The starting design is a 90-residue minibinder that lies against galectin-2-like isoform X1 from Protopterus annectens, touching it mainly with one strand and one helix.

Target sequence: MTLLLLLDKFEIVNIDIKPGTSLTFKGVPGSENRFAINLGKDSNNLALHFNPRFDENVVVCNSLHGGSWQSEQRERRMNFARSAVAKFSVHFRGDAFVVKMPDGSQIVFPNRHGYNSINYIAVRGGFKLTSFKFE

Starting binder sequence: SSEKLREIAEALEEFLARRGMKSRAEVKGEHSILVEIEGKNATAIATVIVIDGELSVAVERIDPKNIRAAQEMMDLQFEVEEVAYKVLKR

Folding the sequences together gives this model.
């Protein structure tokens, strides 16, 4: 276990994010095969699990309900590179999450459970977050 | 070294107190300091890591009363880095 795993616990709890808010992330993927951005009610109830996978060359989006993963949405538009600065954003539109990828392309993922707010944000998998903004 | 880490931890607690925040900075092992921060509108946990003369600071957990407080805690990371870096280099 490397020292970078100590940084793999970033989370914001008890926040109240309404539709219309964008979350902008800037940072660098680490040496791990995958990282994730998790948005939801808590760690067991995620409206969006945004999961770039270097080992599969794919971005996977999913939701987590009551601790159980649901159906994956797979995107072949992998615009992240190891050890390269990446800037991307997640817009909470209400009916969906719109992810603006580093190259400006978009992934749209439905708000499957109709959450009216996002109360939990986490970064996992060795992504070294260097800037984070609510917009 | 542990002595340098304790010096950094003390400086961080003094800095945060001047900002009106309660804190506890505790050296963990040979390379890190766990910093618990209680501000007026948020609490946070951060880790300061020093390996081979290199310093990094990460905010691990924020429990804010509102979005502005969350943003302020994220921004505080840079000030904590500056304080820790100055102590590391003296």
């Amino acid at each position: 276990m490397t020292l970078l795993l100590l940084l793999d616990k970033f989370e914001i709890v008890n926040i109240d994010i309404k539709p219309g808010t964008s979350l902008t992330f800037k940072g660098v993927p680490g040496s791990e095969n995958r990282f994730a951005i998790n948005l939801g009610k808590d760690s067991n109830n995620l409206a969006l699990h945004f999961n770039p996978r270097f080992d599969e060359n794919v971005v996977v989006c999913n939701s987590l309900h009551g601790g159980s993963w649901q159906s994956e949405q797979r995107e072949r538009r992998m615009n992240f590179a190891r050890s390269a600065v990446a800037k991307f954003s997640v817009h909470f539109r209400g009916d969906a999450f719109v992810v603006k990828m580093p190259d400006g392309s978009q992934i749209v993922f439905p708000n499957r459970h109709g959450y009216n707010s996002i109360n939990y944000i986490a970064v996992r998998g060795g992504f070294k977050l260097t800037s984070f903004k609510f917009e | 070294s542990s002595e340098k880490l304790r010096e950094i931890a003390e400086a961080l607690e003094e800095f945060l107190a001047r900002r009106g925040m309660k804190s506890r900075a505790e050296v963990k092992g040979e390379h890190s300091i766990l910093v618990e921060i209680e501000g007026k509108n948020a609490t946070a946990i951060a880790t300061v890591i020093v390996i081979d003369g290199e310093l990094s600071v990460a905010v691990e957990r924020i429990d804010p009363k509102n979005i502005r407080a969350a943003q302020e805690m994220m921004d505080l990371q840079f000030e904590v880095e500056e304080v820790a870096y100055k102590v590391l280099k003296r």

Binder strand 4 pairs with the target strand running from F10 to V13, while binder helix 2 rests on F10, I15, I17 and the target's last residues, F132 to F134. Nearby, the binder meets L3 and L7 in the target's N-terminal loop. Every complex here is modeled, so structures and binding outcomes are predictions, not measurements. Each mutant is built on the current lead, the best design so far, and compared with it.

Binder D75, on helix 2, forms a salt bridge with target K133. Would a mutant with D to E at position 75 bind better or worse than the starting design? Neither; it is predicted to be about the same, and the lead stands. E75 finds no lasting partner, and binder Q71 loses its hydrogen bond to the target's F134 backbone. The salt bridge seems dispensable.

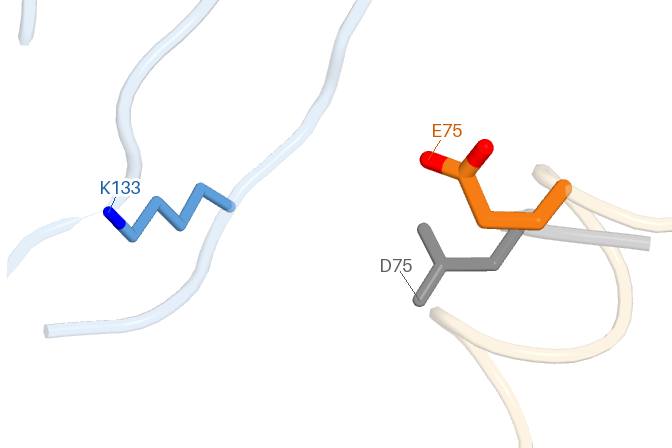
D to E at position 75 beside target K133, with the old side chain in gray, the new in orange and target residues in blue. These views use one predicted model apiece and draw its polar contacts as dashes; some don't hold up in repeat predictions, and the text doesn't count them.

On the same helix, binder Q71 hydrogen-bonds to the backbone of target F132 and F134 and leans on K133 and F134. What happens to binding with Q to F at position 71 plus D to W at position 75, the partner of K133? Predicted binding deteriorates sharply, and both are dropped. F71 lies against F132 to F134 but cannot make those hydrogen bonds, and W75 has no steady contact. Two bulky rings may fit poorly here, though neither can be blamed alone.

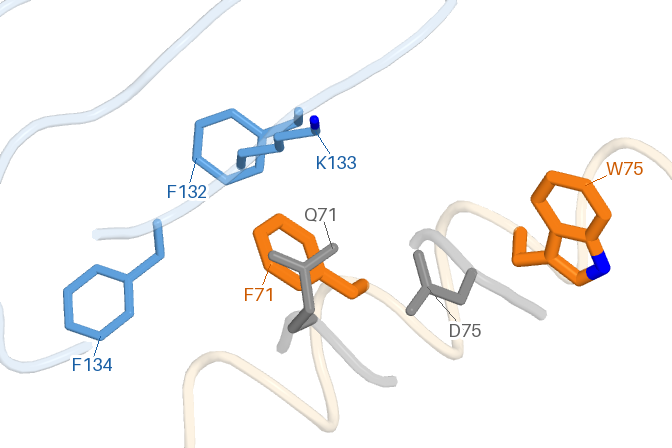
Q to F at position 71 and D to W at position 75, with target F132, K133 and F134.

Binder I62, on strand 4, packs against target I12 and shares backbone hydrogen bonds with E11 and V13. How does I to Q at position 62 change affinity? The model lowers it greatly, so isoleucine stays. Q62 keeps the same contacts, which therefore do not explain the drop. A likely cause is the cost of burying a polar amide against a hydrophobic surface.

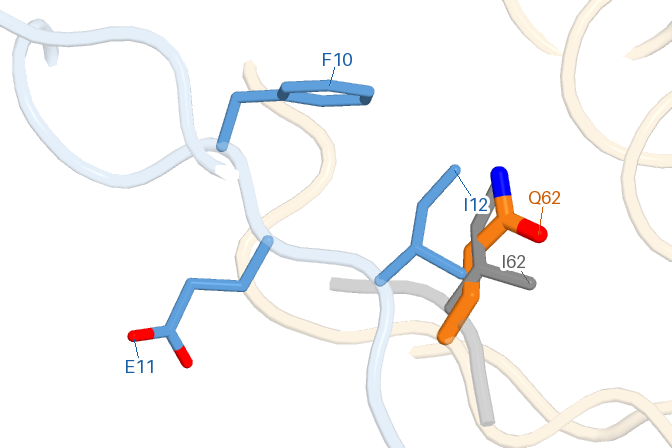
I to Q at position 62, with target F10, E11 and I12.

Its neighbor, binder R61, lies across target E11 and V13 and forms a salt bridge with E11. Would R to N at position 61 be a gain or a loss for binding? A large predicted loss, and it is discarded. N61 takes over the backbone hydrogen bond to E11 from binder E60, but gives up the packing and the salt bridge. Asparagine is probably too short, and it lacks the charge; new contacts along helix 2 do not compensate.

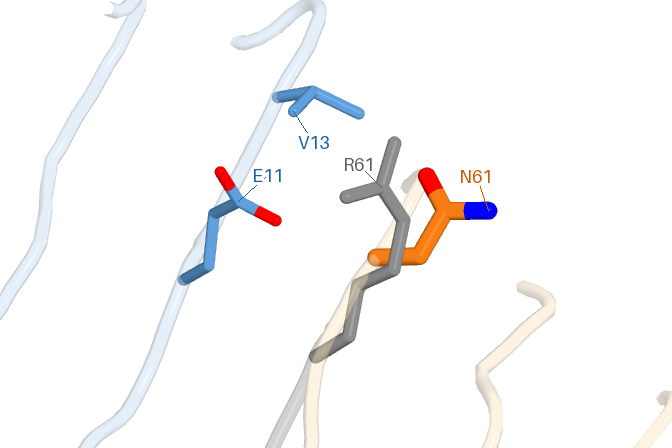
R to N at position 61, with target E11 and V13.

Binder I62 sits on target I12, and binder A70, on helix 2, touches F134. Would a mutant with I to Y at position 62 and A to M at position 70 bind better or worse? Far worse in the prediction, and neither is kept. The model cannot place this binder reliably, so there are no contacts to interpret. Both side chains grow and may crowd the interface, but their effects cannot be separated.

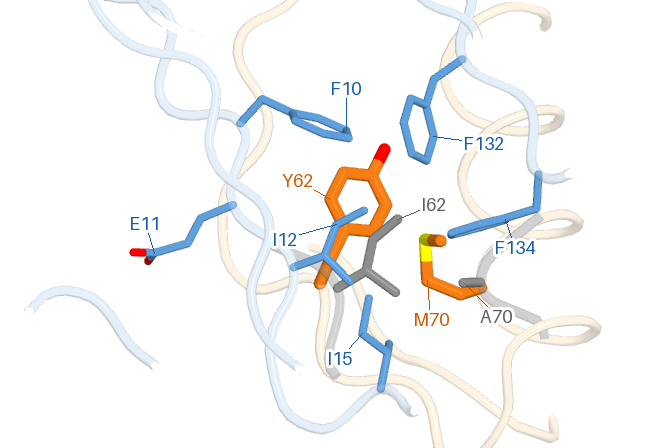
I to Y at position 62 and A to M at position 70, with target F10, I12, F132 and F134.

Binder V57 belongs to strand 4 but makes no stable contact with the target. What happens to binding with V to A at position 57? Predicted binding improves, and this mutant becomes the current lead. A57 makes no stable contact either, so the interface offers no explanation. The smaller side chain may alter how the strand settles within the binder.

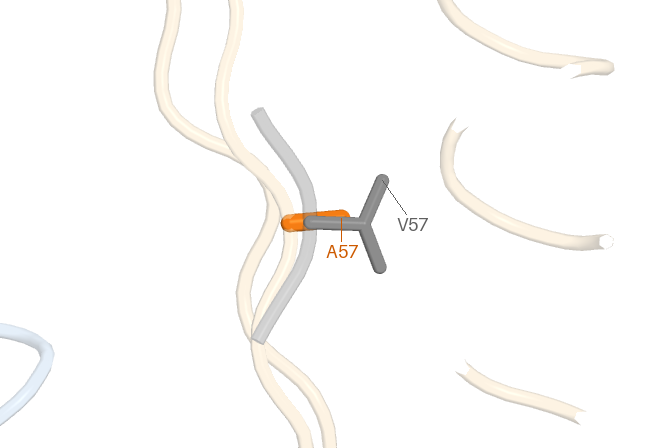
V to A at position 57, with no target residue close enough to show.

Binder I62 meets target I12, while binder I67, on helix 2, touches I15, I17 and F134. How does I to V at both positions 62 and 67 change affinity? It probably leaves it unchanged, and the lead keeps both isoleucines. V62 preserves the strand pairing and the contact with I12, while V67 lets go of I17 only. Valine is also branched and hydrophobic, which may be why it serves.

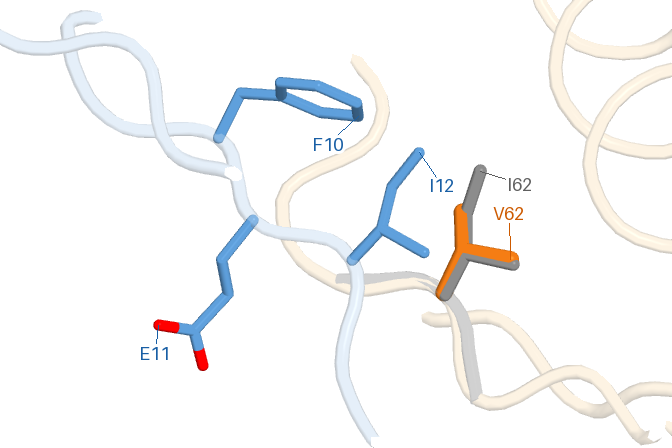
I to V at position 62, with target F10, E11 and I12.

On strand 4, binder S56 touches target L3, and binder E60 makes a backbone hydrogen bond with E11. Would S to E at position 56 with E to Q at position 60 be a gain or a loss? A predicted gain, and both join A57 in the new lead. E56 lies along L4 to L7, hydrogen-bonds to the backbone of L5 to L7 and forms a salt bridge with K128. Q60 keeps the strand pairing and adds a hydrogen bond to the K9 backbone. Together they appear to secure the target's N-terminal loop, though the share of each is unknown.

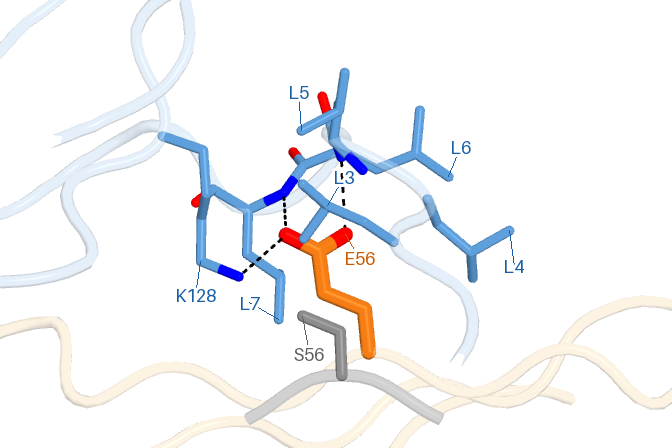
S to E at position 56, with target L3 to L7 and K128.

Also on strand 4, binder A58 touches target L7, and R61 holds E11 and V13. Would a mutant with A to M at position 58 and R to K at position 61 bind better or worse? Worse, by prediction, so the lead is unchanged. M58 still meets L7, and K61 retains the packing and salt bridge. Binder E56 slips off L6 and binder M74 trades L129 for F132, but these shifts do not clearly explain the decline or point to either mutation.

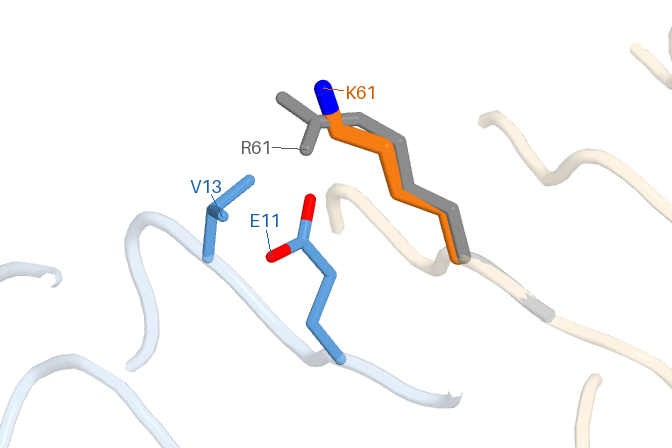
R to K at position 61, with target E11 and V13.

In the current lead, binder I62 packs against target F10 and I12 while pairing with E11 and V13. What happens to binding with I to D at position 62? It is predicted to deteriorate severely, and the mutation is set aside. The binder adopts a different pose in which D62 has no steady contact. Burying a negative charge against F10 and I12 is probably too costly.

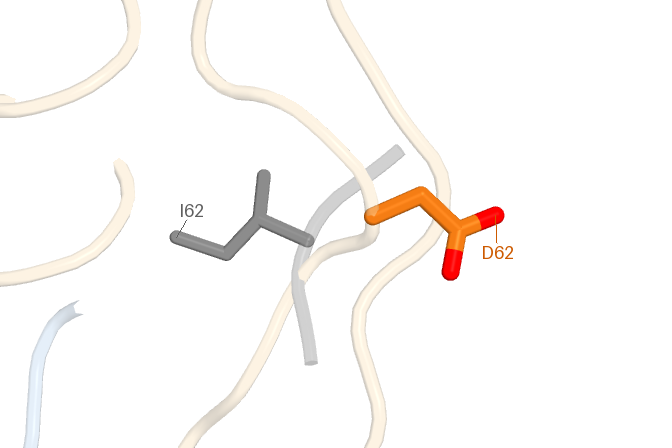
I to D at position 62, with the old binder overlaid on the new pose and no target residue close enough to show.

Binder R61 still engages target E11 and V13, whereas binder E82, on helix 2, has no regular partner on the target. How does R to N at position 61 with E to R at position 82 change affinity? Predicted affinity falls steeply, and neither is retained. N61 again offers only a backbone hydrogen bond to E11, and R82 makes no lasting contact. Since asparagine alone fared similarly earlier, it is the likelier cause.

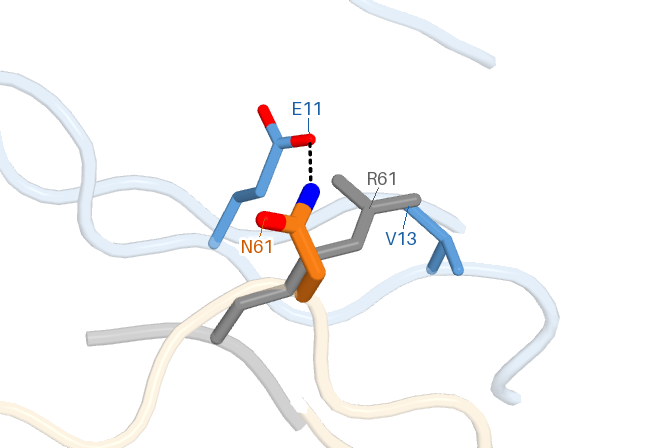
R to N at position 61, with target E11 and V13.

Binder M74, on helix 2, rests on target F10 and L129. Would M to F at position 74 be a gain or a loss? A gain in the model, and F74 enters the lead. The ring keeps both contacts and extends across T130, S131 and F132, while binder A70 now reaches I12. A broad, rigid aromatic side chain probably covers this patch between the target's strands more fully than methionine does.

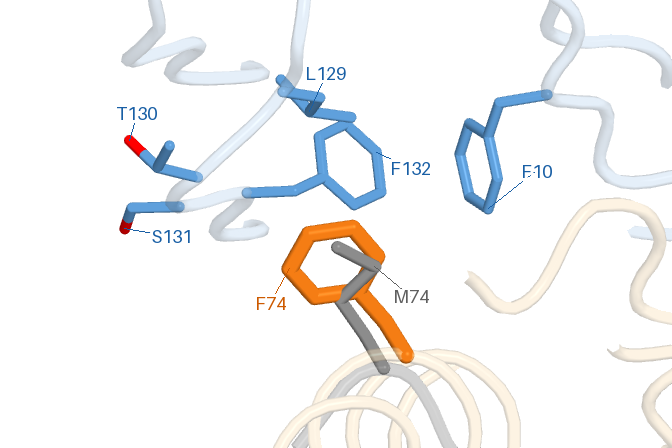
M to F at position 74, with target F10 and L129 to F132.

Binder I67 lies against target I15, I17 and F134. Would a mutant with I to Y at position 67 bind better or worse? Neither; the prediction is about the same, and isoleucine remains. Y67 keeps those partners, touches T21 and hydrogen-bonds to T21 and the D16 backbone, while binder A70 leaves I12. The added bonds may merely replace ones made with water.

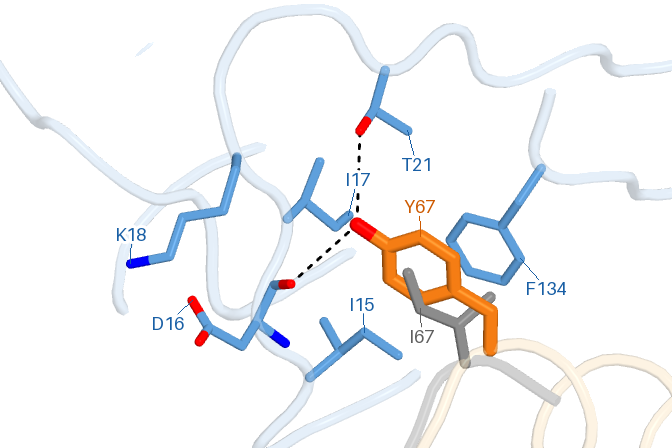
I to Y at position 67, with target I15, D16, I17, T21 and F134.

With binder I67 on those same three target residues, what happens to binding with I to V at position 67 alone? Binding probably stays level, and the lead holds. V67 touches I15 and F134 but falls short of I17. Those two remaining contacts, shared by isoleucine, tyrosine and valine, may be all this position needs.

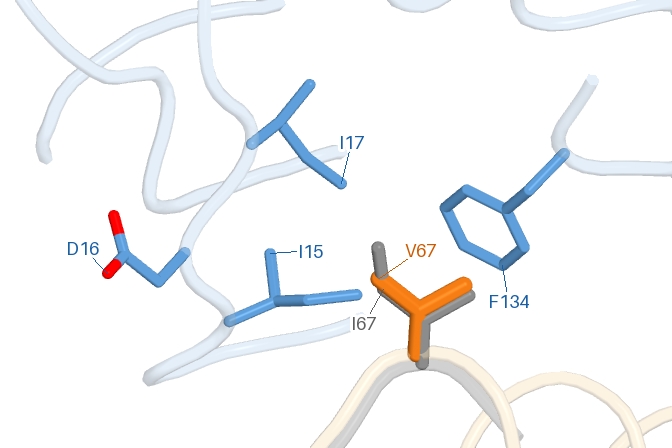
I to V at position 67, with target I15, I17 and F134.

Binder I49, on strand 3, now packs against target L6 and L7. How does I to Y at position 49 change affinity? Predicted affinity is essentially unchanged, so I49 stays. Y49 touches L3 and L6 instead, and binder T47 moves from L7 to L6. The leucine-rich loop seems able to rearrange, exchanging one hydrophobic contact for another.

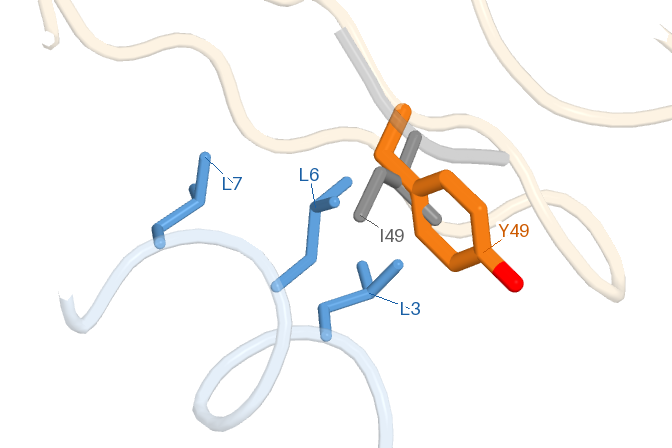
I to Y at position 49, with target L3, L6 and L7.

In the current lead, binder Q71 hydrogen-bonds to the target's F132 backbone and leans on K133. Would Q to V at position 71 be a gain or a loss? Neither one, by prediction, and glutamine is kept. V71 gives up both interactions and touches F134, which binder A70 releases. The hydrogen bond thus looks optional, suggesting that its loss alone does not explain the earlier mutant with F71 and W75.

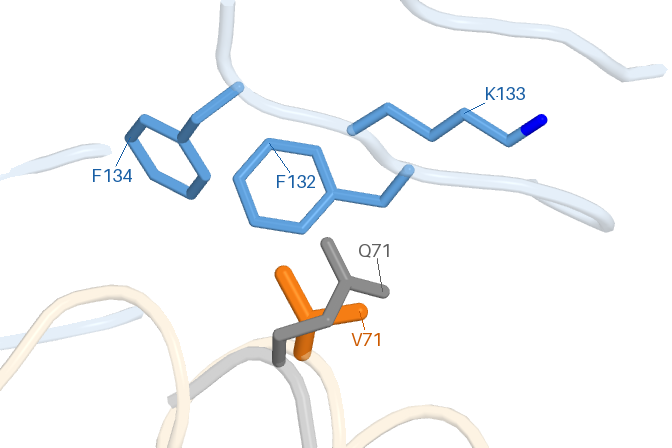
Q to V at position 71, with target F132, K133 and F134.

Binder F74 covers target F10 and L129 to F132. Would a mutant with F to W at position 74 bind better or worse? About the same in the model, leaving the lead in place. W74 keeps all those partners except T130. The patch apparently accepts either aromatic ring, with nothing gained from the extra bulk.

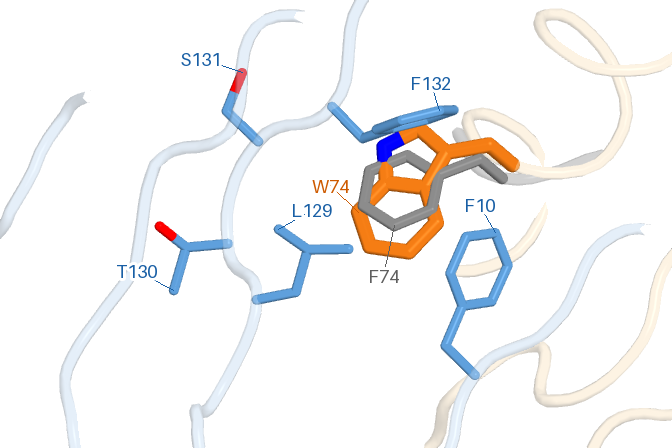
F to W at position 74, with target F10 and L129 to F132.

Starting again from binder F74 on that patch, what happens to binding with F to T at position 74? Predicted binding deteriorates, and phenylalanine stays. T74 reaches only target F132. A short, polar side chain probably leaves F10 and L129 poorly covered, whereas methionine, phenylalanine and tryptophan all reach them.

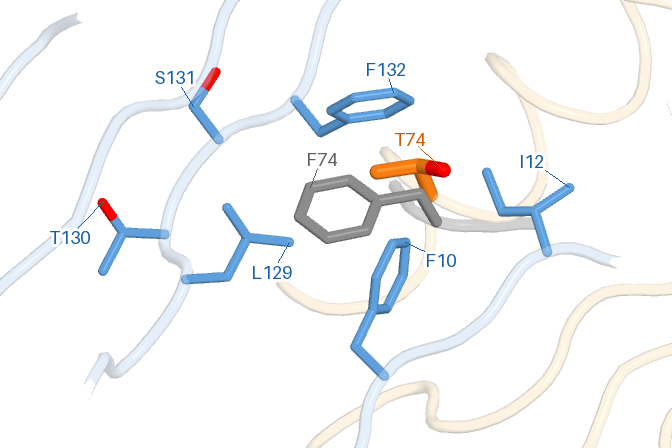
F to T at position 74, with target F10, I12 and L129 to F132.

The best design overall carries S to E at position 56, V to A at position 57, E to Q at position 60 and M to F at position 74. It is predicted to bind far better than the starting design, and its interface is modeled with confidence.

Final binder sequence: SSEKLREIAEALEEFLARRGMKSRAEVKGEHSILVEIEGKNATAIATVIVIDGELEAAVQRIDPKNIRAAQEMFDLQFEVEEVAYKVLKR

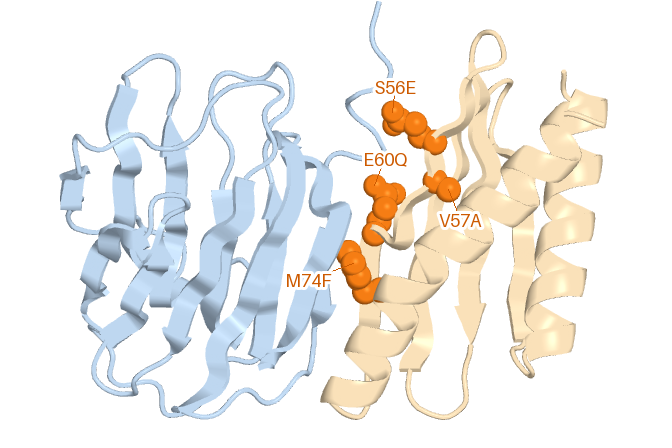
The final complex, with the target in pale blue, the binder in pale orange and side chains that differ from the start as orange spheres.

For this target, the predictions favor a binder strand paired with target E11 and V13, with a branched hydrophobic residue at binder position 62 against F10 and I12. Position 61 does best with arginine, long and positive, across E11 and V13. Position 74 wants a large aromatic ring over F10 and L129 to F132. E56 and Q60 are favored as a pair, engaging the N-terminal loop and K128, and alanine is preferred to valine at 57 for reasons the contacts do not reveal. Positions 49, 67, 71 and 75 allow some variation.

The predictions argue against glutamine or aspartate at 62, asparagine at 61 and threonine at 74. They also disfavor the pairs F71 with W75, Y62 with M70, and M58 with K61, without showing which member of each is responsible.